Scientist: Which surface of the target does this nanobody cover?

Colleague: A mostly helical face of a plasmid stabilization protein, with a short stretch of strand beside it. All the structures and binding effects here come from prediction, not laboratory measurement.

Scientist: The target sequence is: MNTKTYRLTLTAEMHLKKAVRDTKERWGIAQARQYSAALLAGFQHIAENHEGFNSPHRDDLATGTGFLIHLVEHRYIAFQPYDKDTIIIIGIFHESMDMPNRLKELQHMTMHEIATIQRES

The starting binder is: QVKLEESGGGSVQTGGSLRLTCAASGRIYYNFDDGWFRQAPGKEREFVSGISGYSGSTGYADSVKGRFTISRDNAKNTVDLQMNSLKPEDTAIYYCAATFLGGDIDRADDYLYWGQGTQVTVSS

Folding the sequences together gives this model.
């Protein structure tokens, strides 16, 4: 049985909702359903496999933040390990975005978002 | 991936009760809206009841208010529909649905994930 899982910060949830809502508005609910399923499957894949990832060239985008980056469905998924079985997804960004500045903005997130996840576990 | 599976359907006489359960899997965070919809032969799918993600606010179609109660158990990842005082007009395939898009809880087009449905038949 696989115990690996993920959690999203409130900010990452807002990013996910926007990405899927934009897909629905542009291409309809059927495409949004497929896209959301693919994103969620991608988060699970990261949770299960991130320790074996060859550090992607995008580690330089996350330098100084402590965040890790993986590409899923044309989105950069910013995450960090939380414990041996759980990662926390902290942001979901279109692959064309200015990642260093977006990741620095995430560093200024309050301890509250992360602490809220900890209390809910 | 999110999967929804309904159970608890069946046949019952007018005035009877049934409890439907929607079991969810692949739901990894807590803020999904959940809904029950139904479709009778020859009719459009219609909203029955819904429960909002974080707030837990509930809504009901006018035709079922006072007879049906929706509830959610986040620890079990289930959403139940308790159906009392059943009428022949309640005969339909009942579907559970879930979404994280927000929007109106009673609009089927806002729901991303759907179960395969369970038959409820209410005889005279």
């Amino acid at each position: 049985m696989n115990t690996k899982t993920y959690r999203l910060t409130l900010t990452a949830e807002m990013h996910l909702k926007k990405a899927v809502r934009d897909t629905k508005e542009r291409w309809g609910i059927a495409q949004a359903r497929q896209y959301s399923a693919a994103l969620l499957a991608g988060f699970q894949h990261i949770a299960e496999n991130h320790e074996g990832f060859n550090s992607p060239h995008r580690d330089d985008l996350a330098t100084g933040t402590g965040f890790l980056i993986h590409l899923v469905e044309h989105r950069y998924i910013a995450f960090q390990p939380y414990d041996k079985d759980t990662i926390i997804i902290i942001g979901i960004f279109h692959e064309s975005m200015d990642m260093p500045n977006r990741l620095k903005e995430l560093q200024h997130m309050t301890m509250h978002e992360i602490a809220t996840i900890q209390r809910e576990s | 991936q999110v999967k929804l599976e309904e159970s608890g359907g069946g046949s019952v006489q007018t005035g009877g009760s049934l409890r439907l359960t929607c079991a969810a899997s692949g739901r990894i965070y807590y803020n999904f809206d959940d809904g029950w919809f139904r479709q009778a032969p020859g009719k459009e799918r219609e909203f029955v009841s819904g429960i909002s993600g974080y707030s837990g606010s509930t809504g009901y179609a006018d035709s079922v208010k006072g007879r049906f109660t929706i509830s959610r158990d986040n620890a079990k990842n289930t959403v139940d529909l308790q159906m009392n005082s059943l009428k022949p007009e309640d005969t339909a395939i009942y579907y559970c649905a879930a979404t994280f898009l927000g929007g109106d809880i009673d609009r089927a087009d806002d729901y991303l994930y759907w179960g395969q449905g369970t038959q409820v038949t209410v005889s005279s």

Numbering runs sequentially along each chain, not by an antibody scheme. Each trial modifies the parent, the best design so far.

Consider Y30W with L112P. The binder's Y30, in CDR1, grazes target R7. Its L112, in CDR3, packs against target V20, A32 and R33 and makes a backbone hydrogen bond to R33. Does predicted binding rise, fall or hold?

Colleague: It falls sharply, and no reliable pose emerges. Proline may distort the backbone beside R33, but the tryptophan could also be responsible.

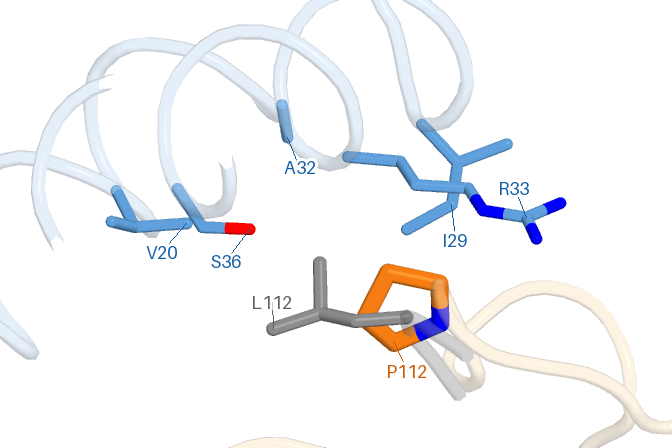
L112P, overlaid on the parent's pose near target V20, A32 and R33, with the old side chain gray, the new one orange and target residues blue. Throughout, dashed lines are the polar contacts of just the one model drawn; a bond that most other predictions lack is treated as absent in the text.

Scientist: Binder F100, in CDR3, rests on target L16, K17, V20 and S36. Would F100S hurt?

Colleague: Yes, it's predicted to hurt, and the pose becomes uncertain. A small, polar serine probably cannot cover the hydrophobic patch around L16 and V20.

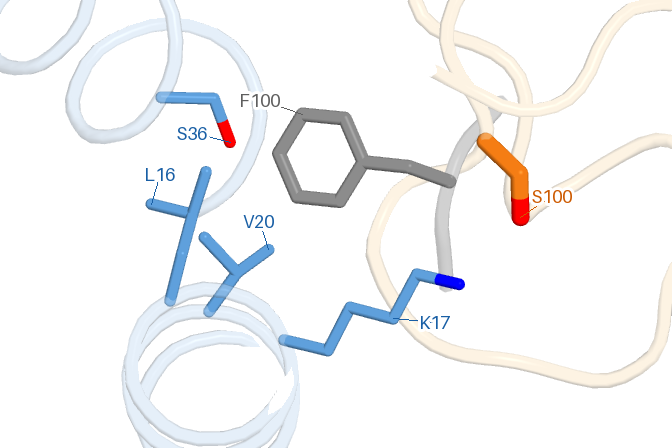
F100S beside target L16, K17, V20 and S36.

Scientist: Tell me whether I28T, N31R and L112D together leave binding better or worse. Binder I28 lies against target Y6, N31 hydrogen-bonds to target E13, and L112 sits on V20, A32 and R33.

Colleague: Far worse, by prediction, with no dependable pose. Burying aspartate against V20 and A32 could be costly, though the substitutions can't be separated.

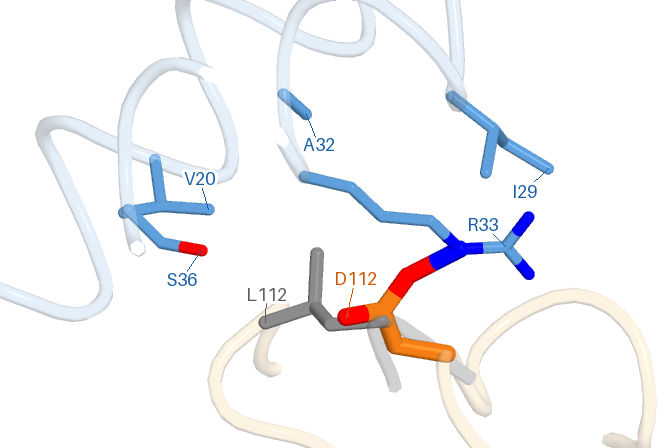
L112D beside target V20, A32 and R33.

Scientist: Is N31S with Y113V likely to gain or lose affinity? Binder N31 has that bond to E13, and Y113, in CDR3, hydrogen-bonds to target S36.

Colleague: It's predicted to lose affinity, and its placement is unclear. Both side chains get shorter, so either may fall short of the target.

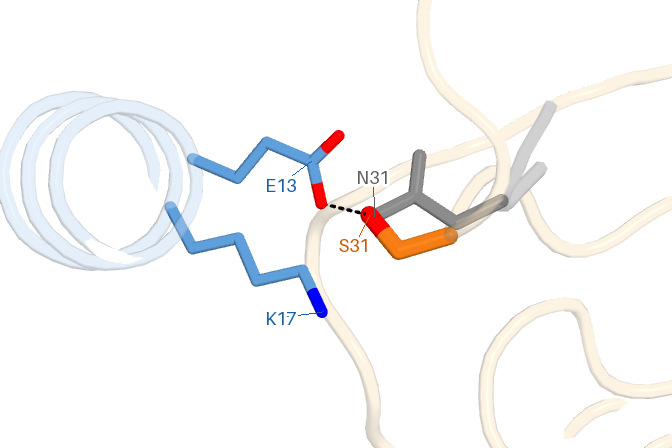
N31S beside target E13 and K17.

Scientist: Classify the effect of A108D with D110N, both in CDR3. Binder A108 has no stable contact, while D110 forms a salt bridge with target K24.

Colleague: Predicted binding increases, so this becomes the parent. D108 makes a backbone hydrogen bond to target R33, and N110 keeps hold of K24 through a hydrogen bond. Binder I28 picks up target L40, while F100 leaves S36. Shifting the negative charge may settle the loop between these basic residues, but neither substitution earns the credit alone.

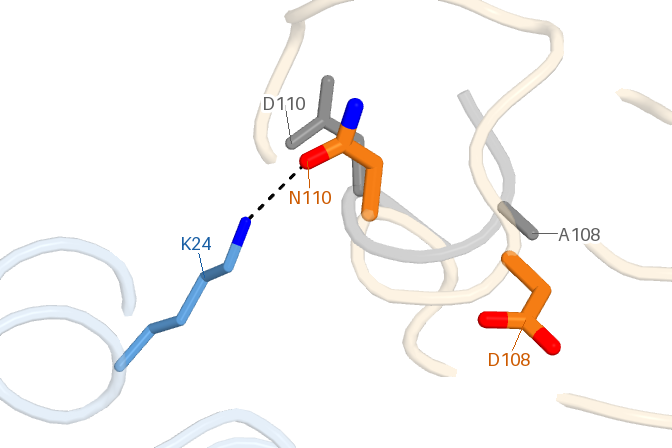
D110N and A108D, with target K24.

Scientist: Binder I28 now touches target Y6 and L40, and F100 covers L16, K17 and V20. What's the effect of I28L with F100V?

Colleague: Negative, the prediction says. L28 finds no lasting contact, and V100 keeps L16 and V20 but misses K17. The binder shifts, gaining contacts with target L10, E13 and I29 while D108 and Y111 lose their backbone bonds to R33. As with serine, position 100 may be too small.

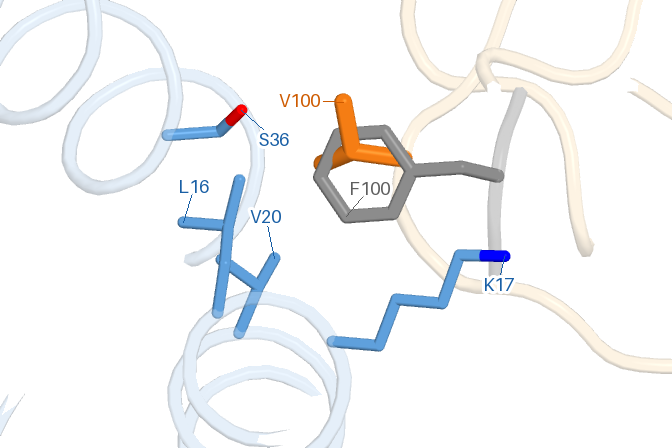
F100V beside target L16, K17, V20 and S36.

Scientist: Consider Y29N with D109L. In this parent, binder Y29 only brushes target E13, while D109 touches target I29 and bonds through its backbone to K24. Which way does binding go?

Colleague: Steeply down, as modelled. N29 grazes target R7, and L109 keeps the K24 bond but loses I29. The F100 contact with K17 and the D108 bond to R33 also go. Aspartate may help shape CDR3, although the substitution at 29 clouds that reading.

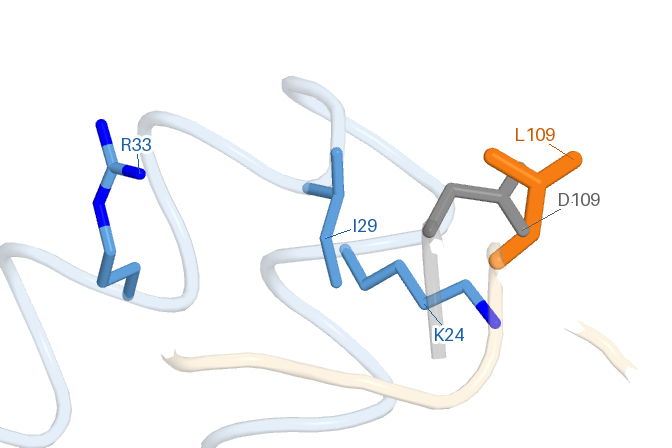
D109L beside target K24, I29 and R33.

Scientist: Would Y113F hurt? It removes the binder hydroxyl from a residue that hydrogen-bonds to target S36.

Colleague: No, it's predicted to help, and it joins the parent. F113 packs against target L40, and binder D108 gains a salt bridge to R33. The ring probably does better on a nonpolar neighbor than it did with the polar bond.

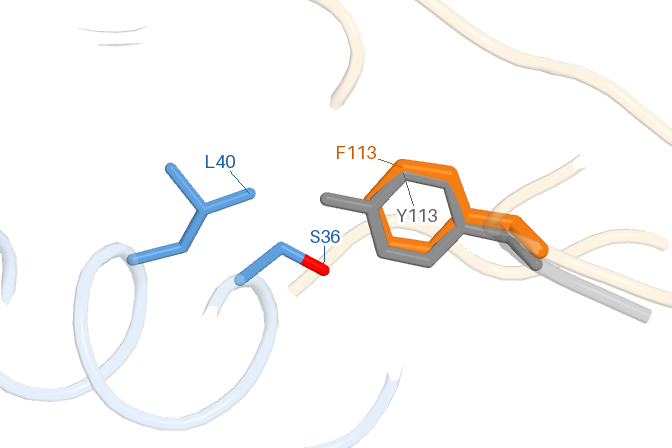
Y113F beside target S36 and L40.

Scientist: Is L101P with D109N better or worse than that parent? Binder L101 lies on target V20 and R21, with a backbone bond to R21. D109 touches K24 and I29, with its backbone bond to K24.

Colleague: Far worse, in the prediction. The pose moves, P101 bonds through its backbone to target K17 instead, and N109 retains only the K24 bond. Binder R27 reaches target Q44 and Y54 reaches K17, but D108 lets go of R33. Losing leucine's packing and stiffening the loop may both contribute.

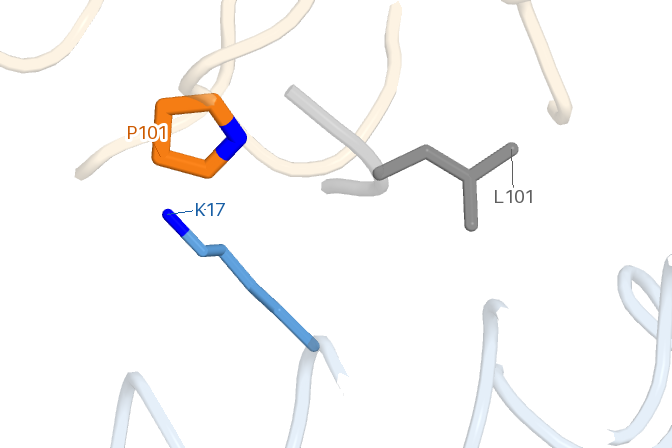
L101P near target K17, with the parent overlaid on the new pose.

Scientist: Assess Y30F with Y54R, the latter in CDR2. Neither binder tyrosine has a steady contact in this parent. Is affinity gained or lost?

Colleague: Likely neither, so the parent stays. F30 nestles against target L8, L16 and L40, R54 forms a salt bridge with E13, and F113 reaches A37, while the D108 salt bridge disappears. The contacts don't explain the lack of a predicted gain.

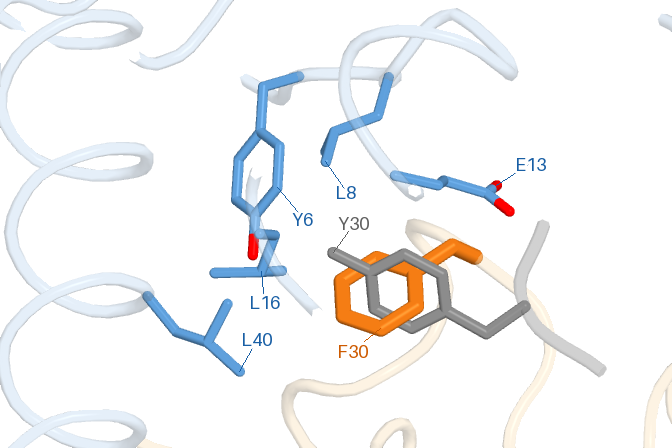
Y30F among target Y6, L8, E13, L16 and L40.

Scientist: How would you classify I28W with S55G? Binder I28 now just skims target R7, and S55, in CDR2, has no consistent partner.

Colleague: Predicted binding is essentially unchanged. W28 spreads across target Y6, L8, E13, L16 and L40, while G55 stays out of contact. The substitutions might offset each other, or neither may matter much.

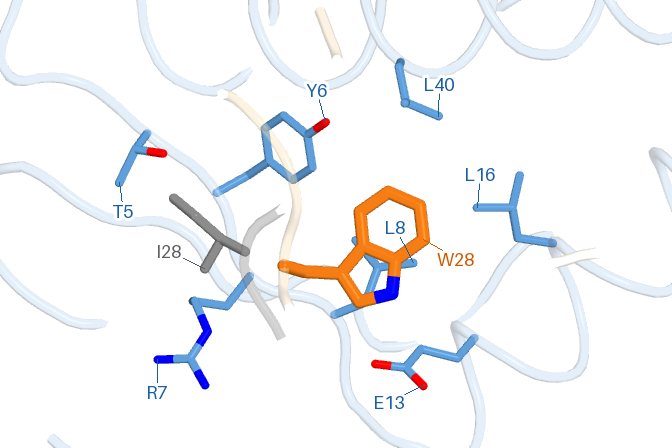
I28W, from the variant with S55G, among target Y6, L8, E13, L16 and L40.

Scientist: And I28W alone, replacing that same light touch on R7? In a word?

Colleague: Neutral, as predicted, so it isn't kept. Tryptophan covers the same residues, which suggests S55G was hiding no benefit. A larger contact area doesn't guarantee a better design.

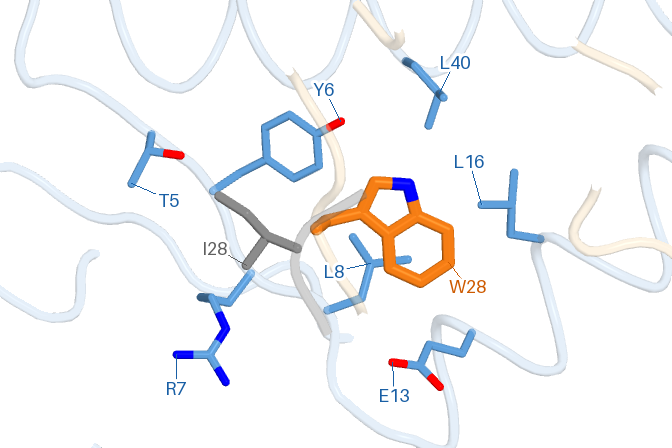
I28W alone among target Y6, L8, E13, L16 and L40.

Scientist: Consider I28F, Y29F and L101R. Binder I28 and Y29 graze target R7 and E13 respectively, and L101 rests on V20 and R21. Does this raise, lower or preserve binding?

Colleague: It lowers predicted binding greatly. F28 only brushes Y6 and L40, and F29 holds nothing. R101 leaves V20 and R21 for a salt bridge with E13 and a backbone bond to K17, whose positive charge it now sits near. Binder D109 also loses I29. Repulsion and lost packing plausibly outweigh the salt bridge, though the phenylalanines may contribute.

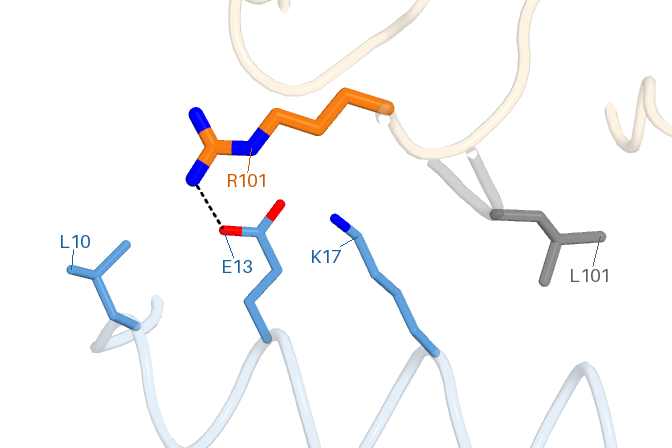
L101R near target L10, E13 and K17, with the parent overlaid on the new pose.

Scientist: Would L101S, G102S and L112I hurt? Binder L101 covers V20 and R21, G102 barely meets R21, and L112 covers V20, A32 and R33.

Colleague: Yes, they're predicted to hurt badly, leaving no trustworthy pose. Both leucines on target V20 change at once, so even the mild-looking isoleucine can't be judged separately.

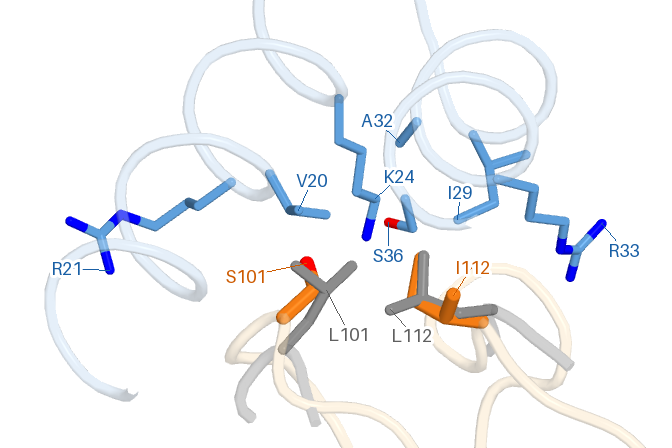
L112I and L101S near target V20, R21, A32 and R33.

Scientist: Tell me how L101P, D109E and L112D compare with the parent. They replace those same binder leucines and the aspartate touching target K24 and I29.

Colleague: Far worse, computationally, and again without a settled pose. The added negative charge faces a basic surface, but presumably cannot make up for the lost hydrophobic packing.

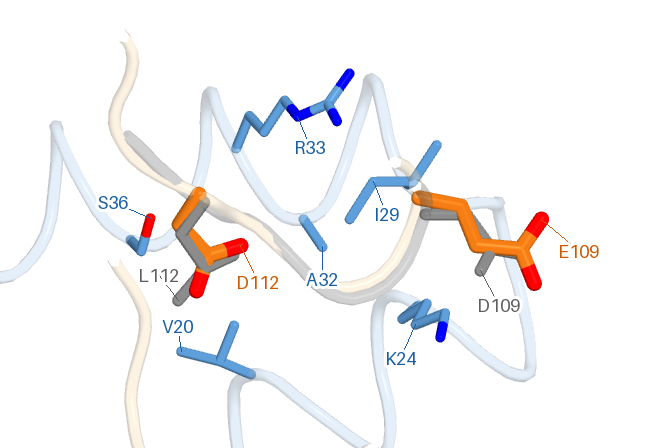
L112D and D109E, overlaid on the parent's pose near target V20, K24, I29, A32 and R33.

Scientist: Binder D108 has both a backbone bond and a salt bridge to target R33. Is D108N likely to gain or lose affinity?

Colleague: Neither; predicted affinity holds, and the parent keeps D108. N108 preserves the backbone bond without the salt bridge, so the charge seems dispensable. Binder framework R45 also no longer sits near the like-charged R33, which might compensate.

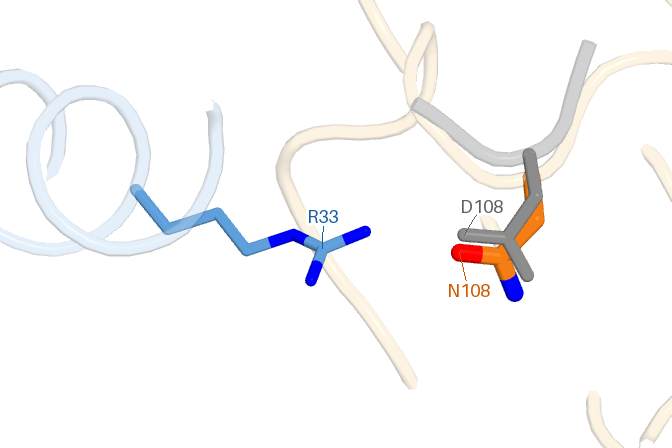
D108N beside target R33.

Scientist: Classify Y29M with L112Y. Binder Y29 skims target E13, and L112 fits against V20, A32 and R33.

Colleague: Predicted binding is greatly decreased, with no credible pose. Tyrosine may be too bulky there. Every variant replacing L112 so far fares much worse, though each carries other substitutions too.

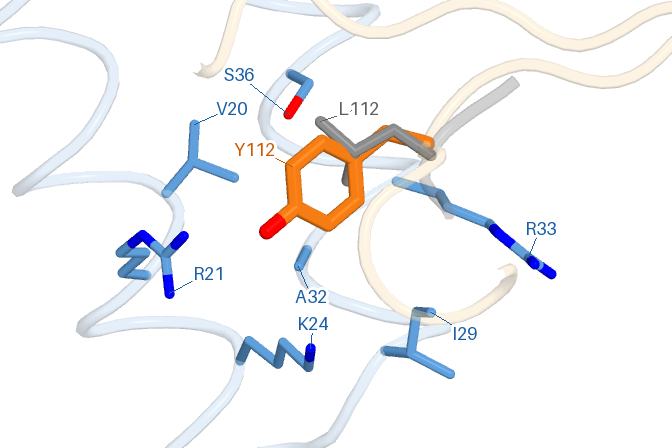
L112Y near target V20, I29, A32 and R33.

Scientist: What's the effect of Y29Q, Y30M and G102L? Binder Y29 brushes target E13, Y30 has no steady partner, and G102 grazes R21.

Colleague: Positive, by prediction, and all are kept. Q29 packs against target R7 and hydrogen-bonds to it, while M30 lies across E13, L16 and K17. L102 still only grazes R21, and L101 loses its backbone bond there. Longer, flexible CDR1 side chains may fit this edge well, but none is tested alone.

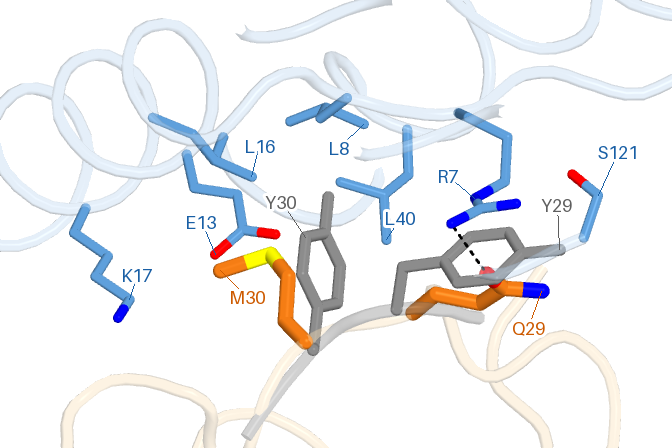
Y30M and Y29Q near target R7, E13, L16 and K17.

Scientist: Which design comes out best overall?

Colleague: That one, carrying Y29Q, Y30M, G102L, A108D, D110N and Y113F. It has a confidently modelled interface and is predicted to bind far better than the start.

Its sequence is: QVKLEESGGGSVQTGGSLRLTCAASGRIQMNFDDGWFRQAPGKEREFVSGISGYSGSTGYADSVKGRFTISRDNAKNTVDLQMNSLKPEDTAIYYCAATFLLGDIDRDDNYLFWGQGTQVTVSS

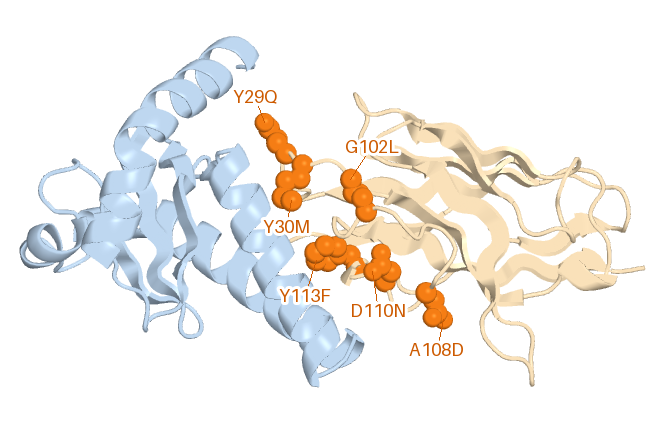
The final complex, with the target pale blue, the binder pale orange and side chains that differ from the start as orange spheres.

Scientist: So what does this target want from a binder?

Colleague: The predictions favor a hydrophobic CDR3 core around target V20: binder F100 on L16 and K17, L101 toward R21, and L112 toward A32 and R33. The evidence is cleanest for F100, since the leucines change only alongside other substitutions.

Around that core, they favor polar loop residues, with binder D109 and N110 holding target K24, and the backbones of 108 and Y111 holding R33. Aspartate or asparagine serves at 108. Phenylalanine beats tyrosine at 113, although its L40 contact isn't evident in the final model. In CDR1, they favor I28 against target Y6 and L40, with polar Q29 at R7 and flexible M30 near L16.

They argue against shrinking F100, or putting proline, charge or small polar residues in place of the core leucines. Extra aromatic packing or salt bridges alone don't reliably improve predicted binding.